Mutating a nanobody against a Bacteroidota cysteine-rich CPCC domain-containing protein

Target sequence: MSNKNNKKHACPCCGYYTLNDNVGHTFQLCLVCYWEDDGIQFGDPSYEGGANRVSLIQAKENFKSFGASEREFLQYVRRPLKEEN

Starting nanobody, numbered sequentially along the chain: QVQLQESGGGLVQPGGSLRLSCAASGSVFSIIKTGWYRQAPGKQRELVAAINSDGRILYADSVKGRFTISRDNAKNTVYLQMNSLKPEDTAVYYCTAVDEDTGKRYWGQGTQVTVSS

Folding the sequences together gives this model.
């Protein structure tokens, strides 16, 4: 049963559809990669030290390498749900 | 399903101190990250400080050394001690929490902090 009225949005770090609102303005936490949707870092992907210690560029690389936005979050992340693909 | 109640804001002179409190109620068992954001007029809401359930703390560079976040888990309350306040700290301060099951972020209604001579 799919529901288009509650559209999820792709996390800019991992690409899974985990975010509930307009990406870049939500401050929501992606549970798959533990990226926090910080508008400053969304608008400037090289910016470090926002809500996420690492930049969006670095977080993407980290996710590909070890599965989280930062290594210290590996204990908190989860695999994407079926509906998040 | 989670309610956040801030207190402790107000008017203070430069160099002064304030302590903000935020009590969480409702379905608090799944809260994994709590903290404070602030928003000045015409600016984006920005991180001030956050603390994980395991005690990891993050501060914005602009407040390091002046602000201290702490937590009382028995009371489901997070605190922000703000020392050496500057006019640029003037903003509405929002308590925030993240639900680990949904990733949804909850916000309090905000408390005004004004630093002015």
């Amino acid at each position: 049963m799919s529901n288009k009225n509650n559209k999820k949005h792709a996390c800019p770090c991992c690409g899974y559809y985990t975010l509930n609102d307009n990406v870049g303005h939500t401050f929501q936490l992606c549970l798959v990669c533990y990226w926090e949707d910080d508008g400053i870092q969304f608008g400037d992907p090289s910016y470090e030290g926002g809500a996420n210690r690492v930049s969006l560029i670095q977080a993407k690389e980290n996710f590909k390498s070890f599965g989280a936005s930062e290594r210290e979050f590996l204990q908190y992340v989860r695999r994407p749900l079926k509906e998040e693909n | 399903q989670v309610q956040l109640q801030e207190s402790g804001g107000g008017l203070v002179q430069p160099g002064g101190s304030l302590r903000l409190s935020c009590a969480a109620s409702g379905s608090v068992f799944s809260i994994i990250k709590t903290g404070w954001y602030r928003q000045a007029p015409g600016k984006q809401r920005e991180l001030v400080a956050a603390i994980n359930s395991d005690g990891r703390i993050l501060y914005a560079d602009s407040v390091k050394g002046r602000f201290t976040i702490s937590r009382d888990n028995a009371k489901n309350t997070v605190y922000l001690q703000m020392n050496s306040l500057k006019p640029e700290d003037t903003a509405v301060y929002y308590c925030t929490a993240v639900d680990e099951d949904t990733g949804k972020r909850y916000w309090g209604q905000g408390t005004q902090v004004t630093v002015s001579s």

All structures and binding outcomes here are computed predictions, not measurements.

1. Q: The binder's R56, in CDR2, forms a salt bridge with target E72. What does R56F do? A: It is predicted to improve binding, and this candidate becomes the current lead. F56 rests against target E72 and Y76, while the binder's framework gains contacts with target Y47, G50 and A51. The added packing seems to outweigh the lost charge pair.

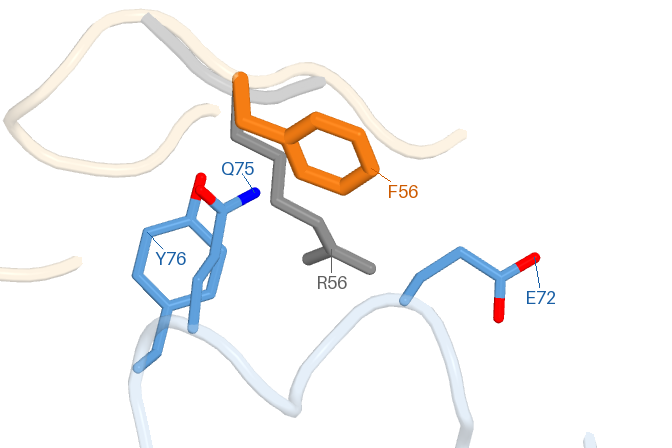
R56F near target E72, Q75 and Y76, with the old side chain gray, the new one orange and target residues blue. Here and below, any dashes link polar atoms that lie close in one sampled model; the text follows the consensus of the predictions, so the two can differ.

2. Q: Binder F56 lies against target E72 and Y76, Y59 in CDR2 grazes target R53, and G103 in CDR3 shares a backbone hydrogen bond with target L29. How do F56I, Y59F and G103K fare together? A: They are predicted to be very damaging, and the lead stands. The model finds no reliable binding arrangement, leaving no contacts to show which mutation is responsible.

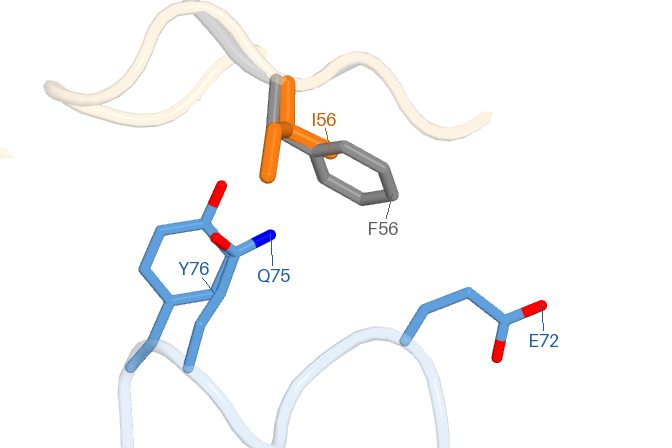
F56I beside target E72, Q75 and Y76.

3. Q: What if G103K, at the backbone link to target L29, comes with Y59R, near target R53, and D54L, at a CDR2 aspartate that touches and hydrogen-bonds to target Y76? A: This candidate is far less likely to bind, by the model, and is dropped. Its placement is uncertain. A charged lysine may sit poorly beside the target's hydrophobic L29 and L31, but G103K is never tested alone.

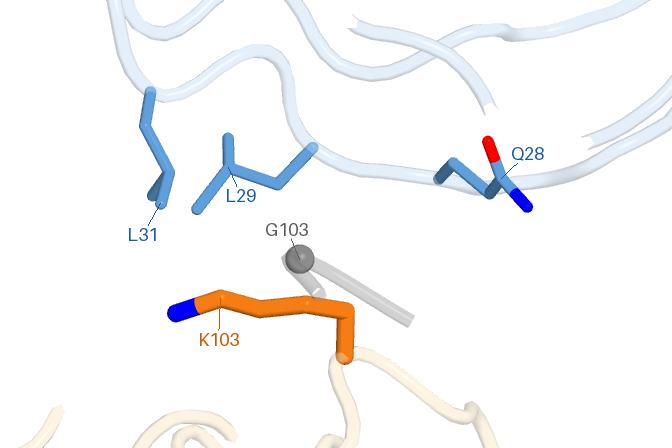
G103K near target Q28, L29 and L31.

4. Q: The binder's K33, in CDR1, pairs with target E36. What follows from K33A? A: The mutation is predicted to impair binding severely, so K33 stays. No convincing complex forms in the model. Alanine has neither the reach nor the charge to meet E36, suggesting that this salt bridge anchors the interface.

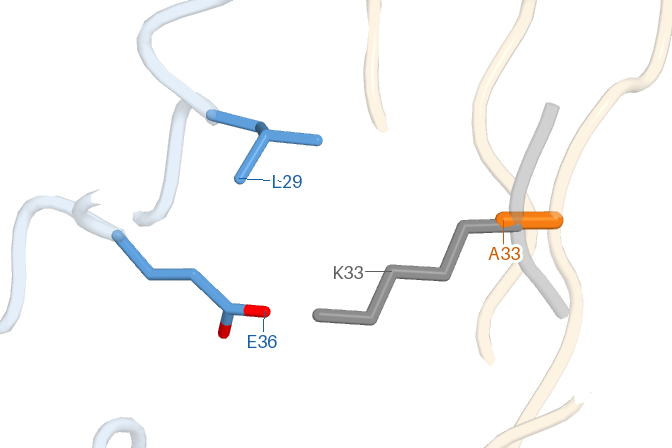
K33A with target L29 and E36.

5. Q: Binder N52, in CDR2, leans on target Y76. What is the effect of N52F? A: It is predicted to be highly advantageous and joins the lead. F52 nestles among target Y34, F73 and Y76, although binder L58 loses contact with target R53. A phenyl ring probably buries this aromatic patch better than a small, polar amide can.

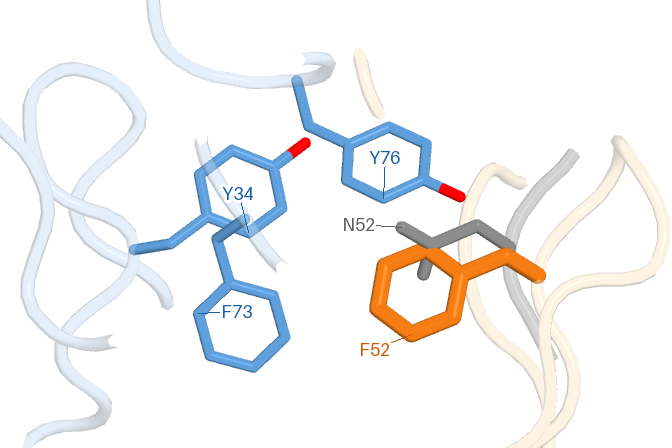
N52F among target Y34, F73 and Y76.

6. Q: Binder F52 meets target Y34, F73 and Y76, D54 hydrogen-bonds to target Y76, and E100 in CDR3 brushes target L31. What about F52K, D54G and E100F? A: The set is predicted to be very harmful and is discarded. The model cannot place this binder with confidence. Putting a charge into the aromatic patch is a plausible cause, though the other mutations may contribute.

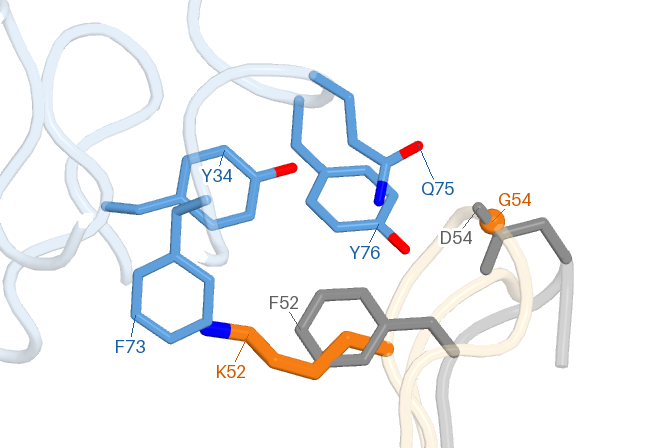
F52K and D54G near target Y34, F73, Q75 and Y76.

7. Q: The binder's I32, in CDR1, just reaches target Y34 and Y76, while D54 bonds to target Y76 and G103 to the backbone of target L29. How do I32Y, D54V and G103Y perform? A: Binding is predicted to be greatly impaired, leaving the lead unchanged. No dependable pose emerges. The tyrosines may crowd the interface, or the aspartate's hydrogen bond may be missed.

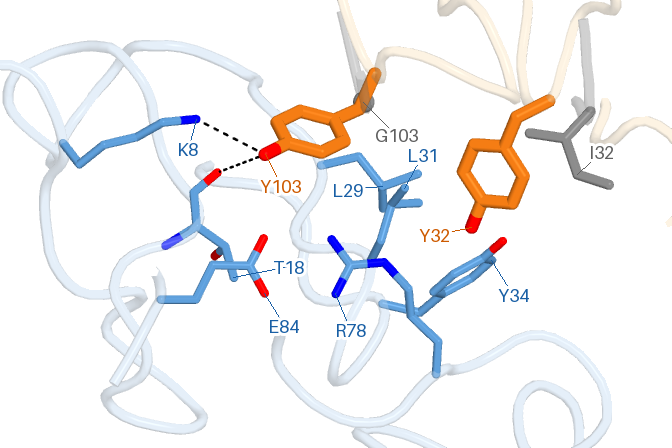
G103Y and I32Y, with target residues including L29, L31 and Y34.

8. Q: Binder L58, in CDR2, contacts target F73, D101 in CDR3 skims target L31, and G103 bonds to the backbone of target L29. What comes of L58I, D101Y and G103L? A: Together they are predicted to be helpful, and all are carried forward. The binder shifts, setting I58 against target A51, Y101 against Y76, and L103 against L29, L31 and Y34. Binder I32 also reaches target F73, and K33 bonds to the backbone of target A51, while some framework contacts go. Better coverage of hydrophobic surface probably explains the gain, though this candidate cannot divide the credit.

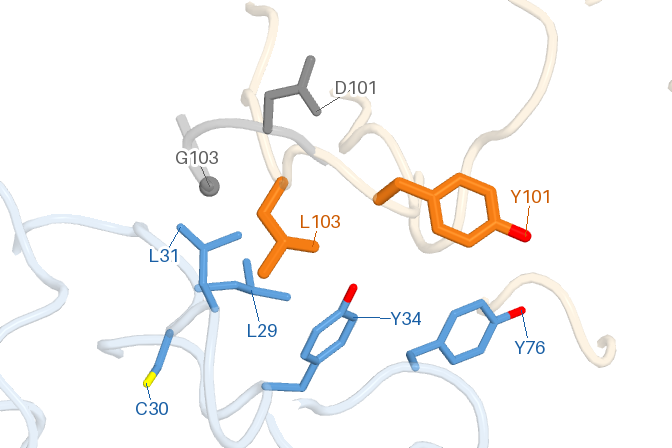
G103L and D101Y beside target L29, C30, L31, Y34 and Y76.

9. Q: Binder Y101 rests on target Y76. What happens with Y101N? A: The candidate is much less likely to bind, by the model, so the tyrosine remains. N101 makes no lasting contact. Binder E100 loses a backbone hydrogen bond to target Y34, and L103 leaves target L29 and L31. New CDR2 contacts with target E72 do not compensate. The tyrosine seems to help seat the whole CDR3 loop.

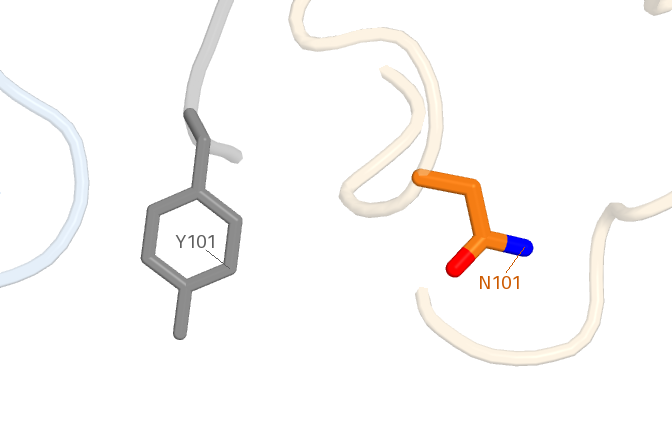
Y101N, with no target residue close enough to be drawn.

10. Q: In the binder's CDR2, S53 lightly touches target Y76, F56 now lies against target R53, and Y59 grazes target G49. What do S53N, F56S and Y59S bring? A: They are predicted to be advantageous, giving a new lead. Binder N53 hydrogen-bonds to target Y76 and S56 to target R53, while S59 still only grazes G49. Binder I58 gains contact with target R53, though D54 comes near the like-charged target E72. The new hydrogen bonds may drive the gain, and a ring at position 56 appears dispensable in this pose.

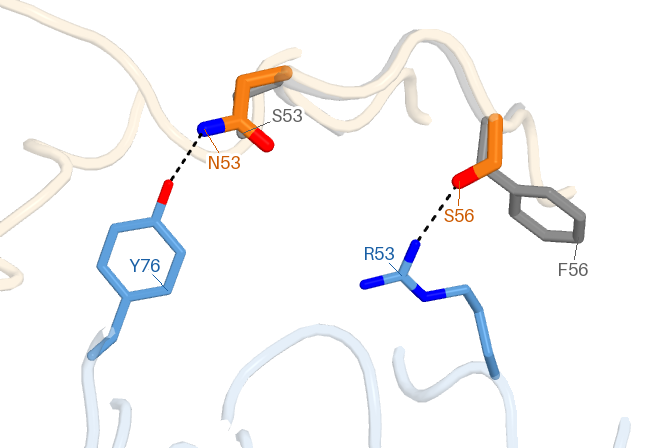
F56S and S53N with target R53 and Y76.

11. Q: Binder I32 sits against target Y34, F73 and Y76. How does I32L compare? A: It is predicted to be tolerated, with about the same outcome, and the lead keeps I32. Leucine meets the same rings, although binder L47 loses touch with target A51. Either branched hydrophobic side chain seems to fit here.

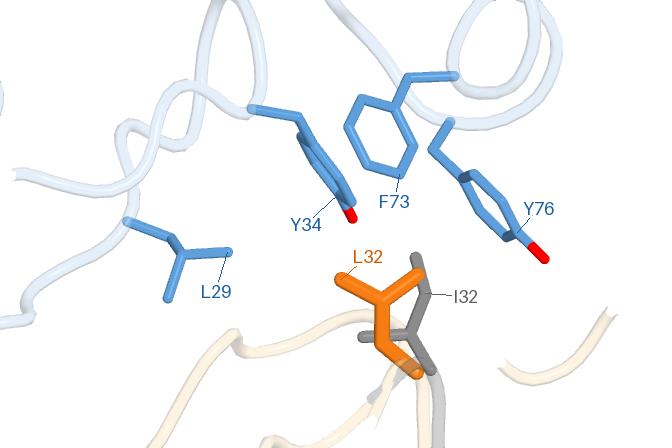
I32L near target L29, Y34, F73 and Y76.

12. Q: Binder I32 faces the target's aromatic patch, F52 contacts target R53 and F73, and Y101 contacts target Y76. What if I32L, F52I and Y101F are combined? A: They are predicted to impair binding sharply and are not kept. L32 holds its contacts, but I52 retains only target F73, and F101 has no stable partner. Binder E100 and L103 also lose their links to target Y34 and L29, respectively. Since I32L alone is predicted to be harmless, suspicion falls on losing the ring at 52, the hydroxyl at 101, or both.

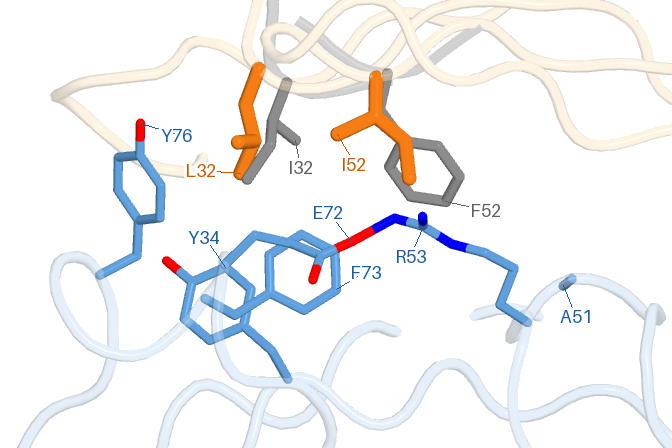
I32L and F52I, with target residues including Y34, R53, F73 and Y76.

13. Q: Binder F52 touches target R53 and F73, D54 forms a salt bridge with target R53 close to E72, and E100 hydrogen-bonds to target Y34 and Y76. What results from F52Q, D54W and E100W? A: The trio is predicted to be strongly damaging, and the lead holds. In a shifted pose, Q52 bonds to target Y34, W54 spreads across Y34, E72, F73 and Y76, and W100 only brushes L31. Binder I32 loses target F73 and Y76, so the tryptophan at 54 may be displacing better-fitting contacts.

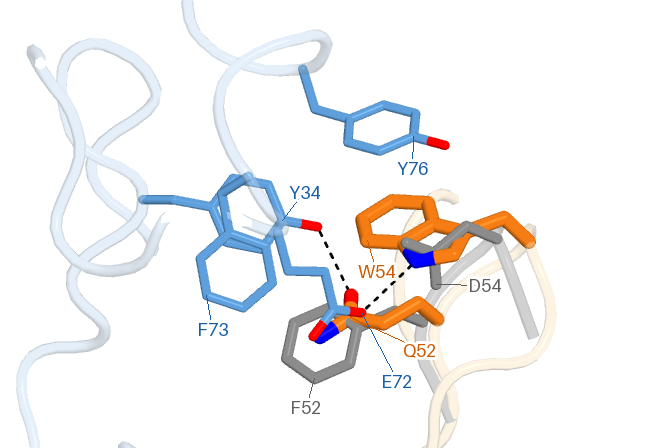
D54W and F52Q beside target Y34, E72, F73 and Y76.

14. Q: Binder V28, in CDR1, has no regular partner, Y101 meets target Y76, and L103 covers target L29, L31 and Y34. How do V28T, Y101N and L103G turn out? A: By the model, this candidate is far less likely to bind, and it is set aside. T28 stays clear of the target, N101 skims target L31, and G103 bonds to the backbone of target L29. The pose moves, and binder I32 leaves the aromatic patch. Y101N is already predicted to be very harmful alone and may be sufficient explanation.

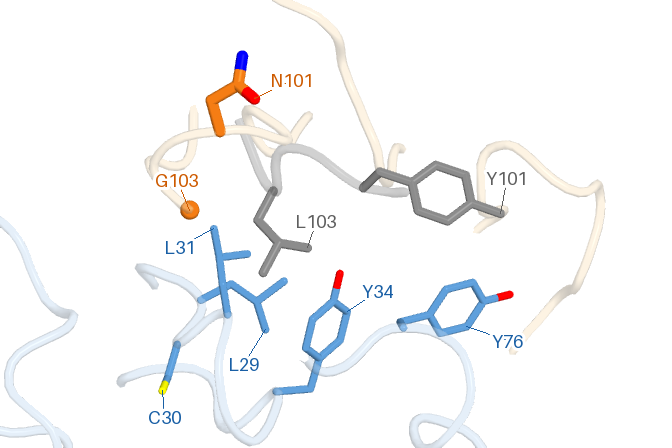
L103G and Y101N near target L29, C30, L31, Y34 and Y76.

15. Q: What does L103G do by itself, at the binder leucine lying over target L29, L31 and Y34? A: It is predicted to be very harmful, so L103 is retained. Glycine restores the backbone hydrogen bond with target L29, but the binder shifts. Its I32 loses target Y34 and F73, and K33 loses target A51. Leucine's hydrophobic fit apparently holds the pose in a way that the backbone bond cannot.

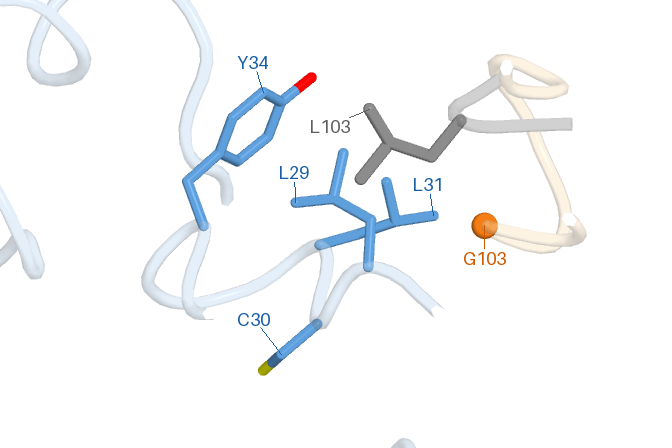
L103G with target L29, C30, L31 and Y34.

16. Q: Binder N53 hydrogen-bonds to target Y76, S56 does so to target R53, and L103 contacts target L29, L31 and Y34. What about N53F, S56A and L103F? A: Binding is predicted to be heavily impaired, and none is adopted. The pose changes, with F53 against target Y76, A56 scarcely reaching it, and F103 keeping only L31. Binder Y101 also loses target Y76. Both the missing hydrogen bonds and a poorly fitting ring at 103 could contribute.

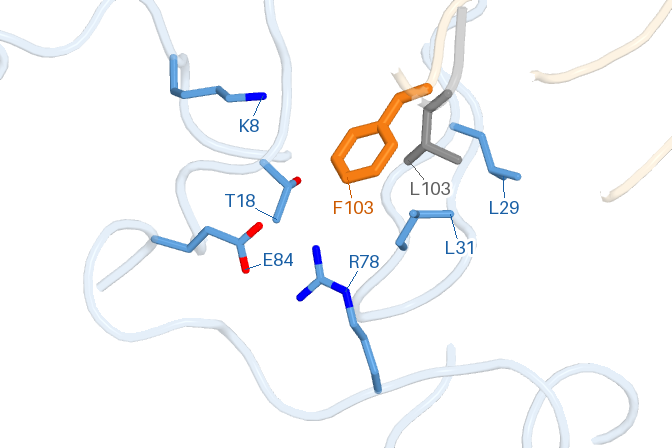
L103F with target residues including L29 and L31.

17. Q: Binder E100 bonds through its backbone to target Y34, and both touches and hydrogen-bonds to target Y76. What does E100K do? A: It is predicted to be damaging, and the lead keeps E100. Lysine preserves the backbone bond and the packing, but the hydrogen bond to Y76 disappears, as does the one from binder N53. Glutamate can accept a hydrogen bond from the tyrosine hydroxyl while lysine cannot, which probably explains the difference.

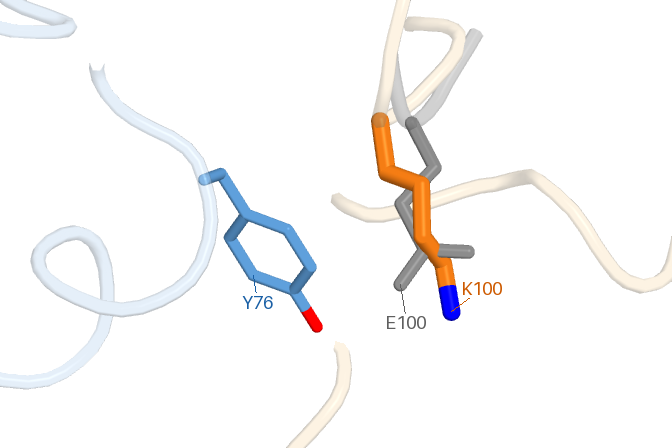
E100K beside target Y76.

The best design overall is candidate 10, carrying N52F, S53N, R56S, L58I, Y59S, D101Y and G103L. It has a confidently modelled interface and is predicted to be far more likely to bind than the starting nanobody.

Final sequence: QVQLQESGGGLVQPGGSLRLSCAASGSVFSIIKTGWYRQAPGKQRELVAAIFNDGSIISADSVKGRFTISRDNAKNTVYLQMNSLKPEDTAVYYCTAVDEYTLKRYWGQGTQVTVSS

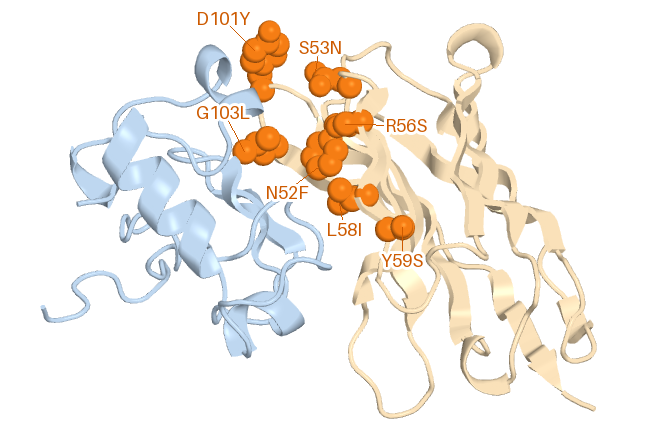
The whole final complex, with the target pale blue, the binder pale orange and the side chains that differ from the start as orange spheres.

For this target, the predictions favor hydrophobic coverage of Y34, F73 and Y76, with isoleucine or leucine at binder position 32, phenylalanine at 52 and tyrosine at 101. They also favor leucine at 103, over target L29, L31 and Y34. Polar partners complete the fit: binder K33 for target E36, and E100 for the hydroxyl of target Y76. Binder N53 bonds to target Y76, and D54 and S56 to target R53, though none is tested alone. Binder Y37, R45, R105 and W107 surround target F27 in both the starting and final models, but are never varied.

The clearest mutations to avoid, by the model, are K33A, Y101N, L103G and, less severely, E100K. Replacing binder F52 or D54, or putting lysine or an aromatic ring at 103, also fares poorly in the predictions, but only in combinations, so those warnings are less certain.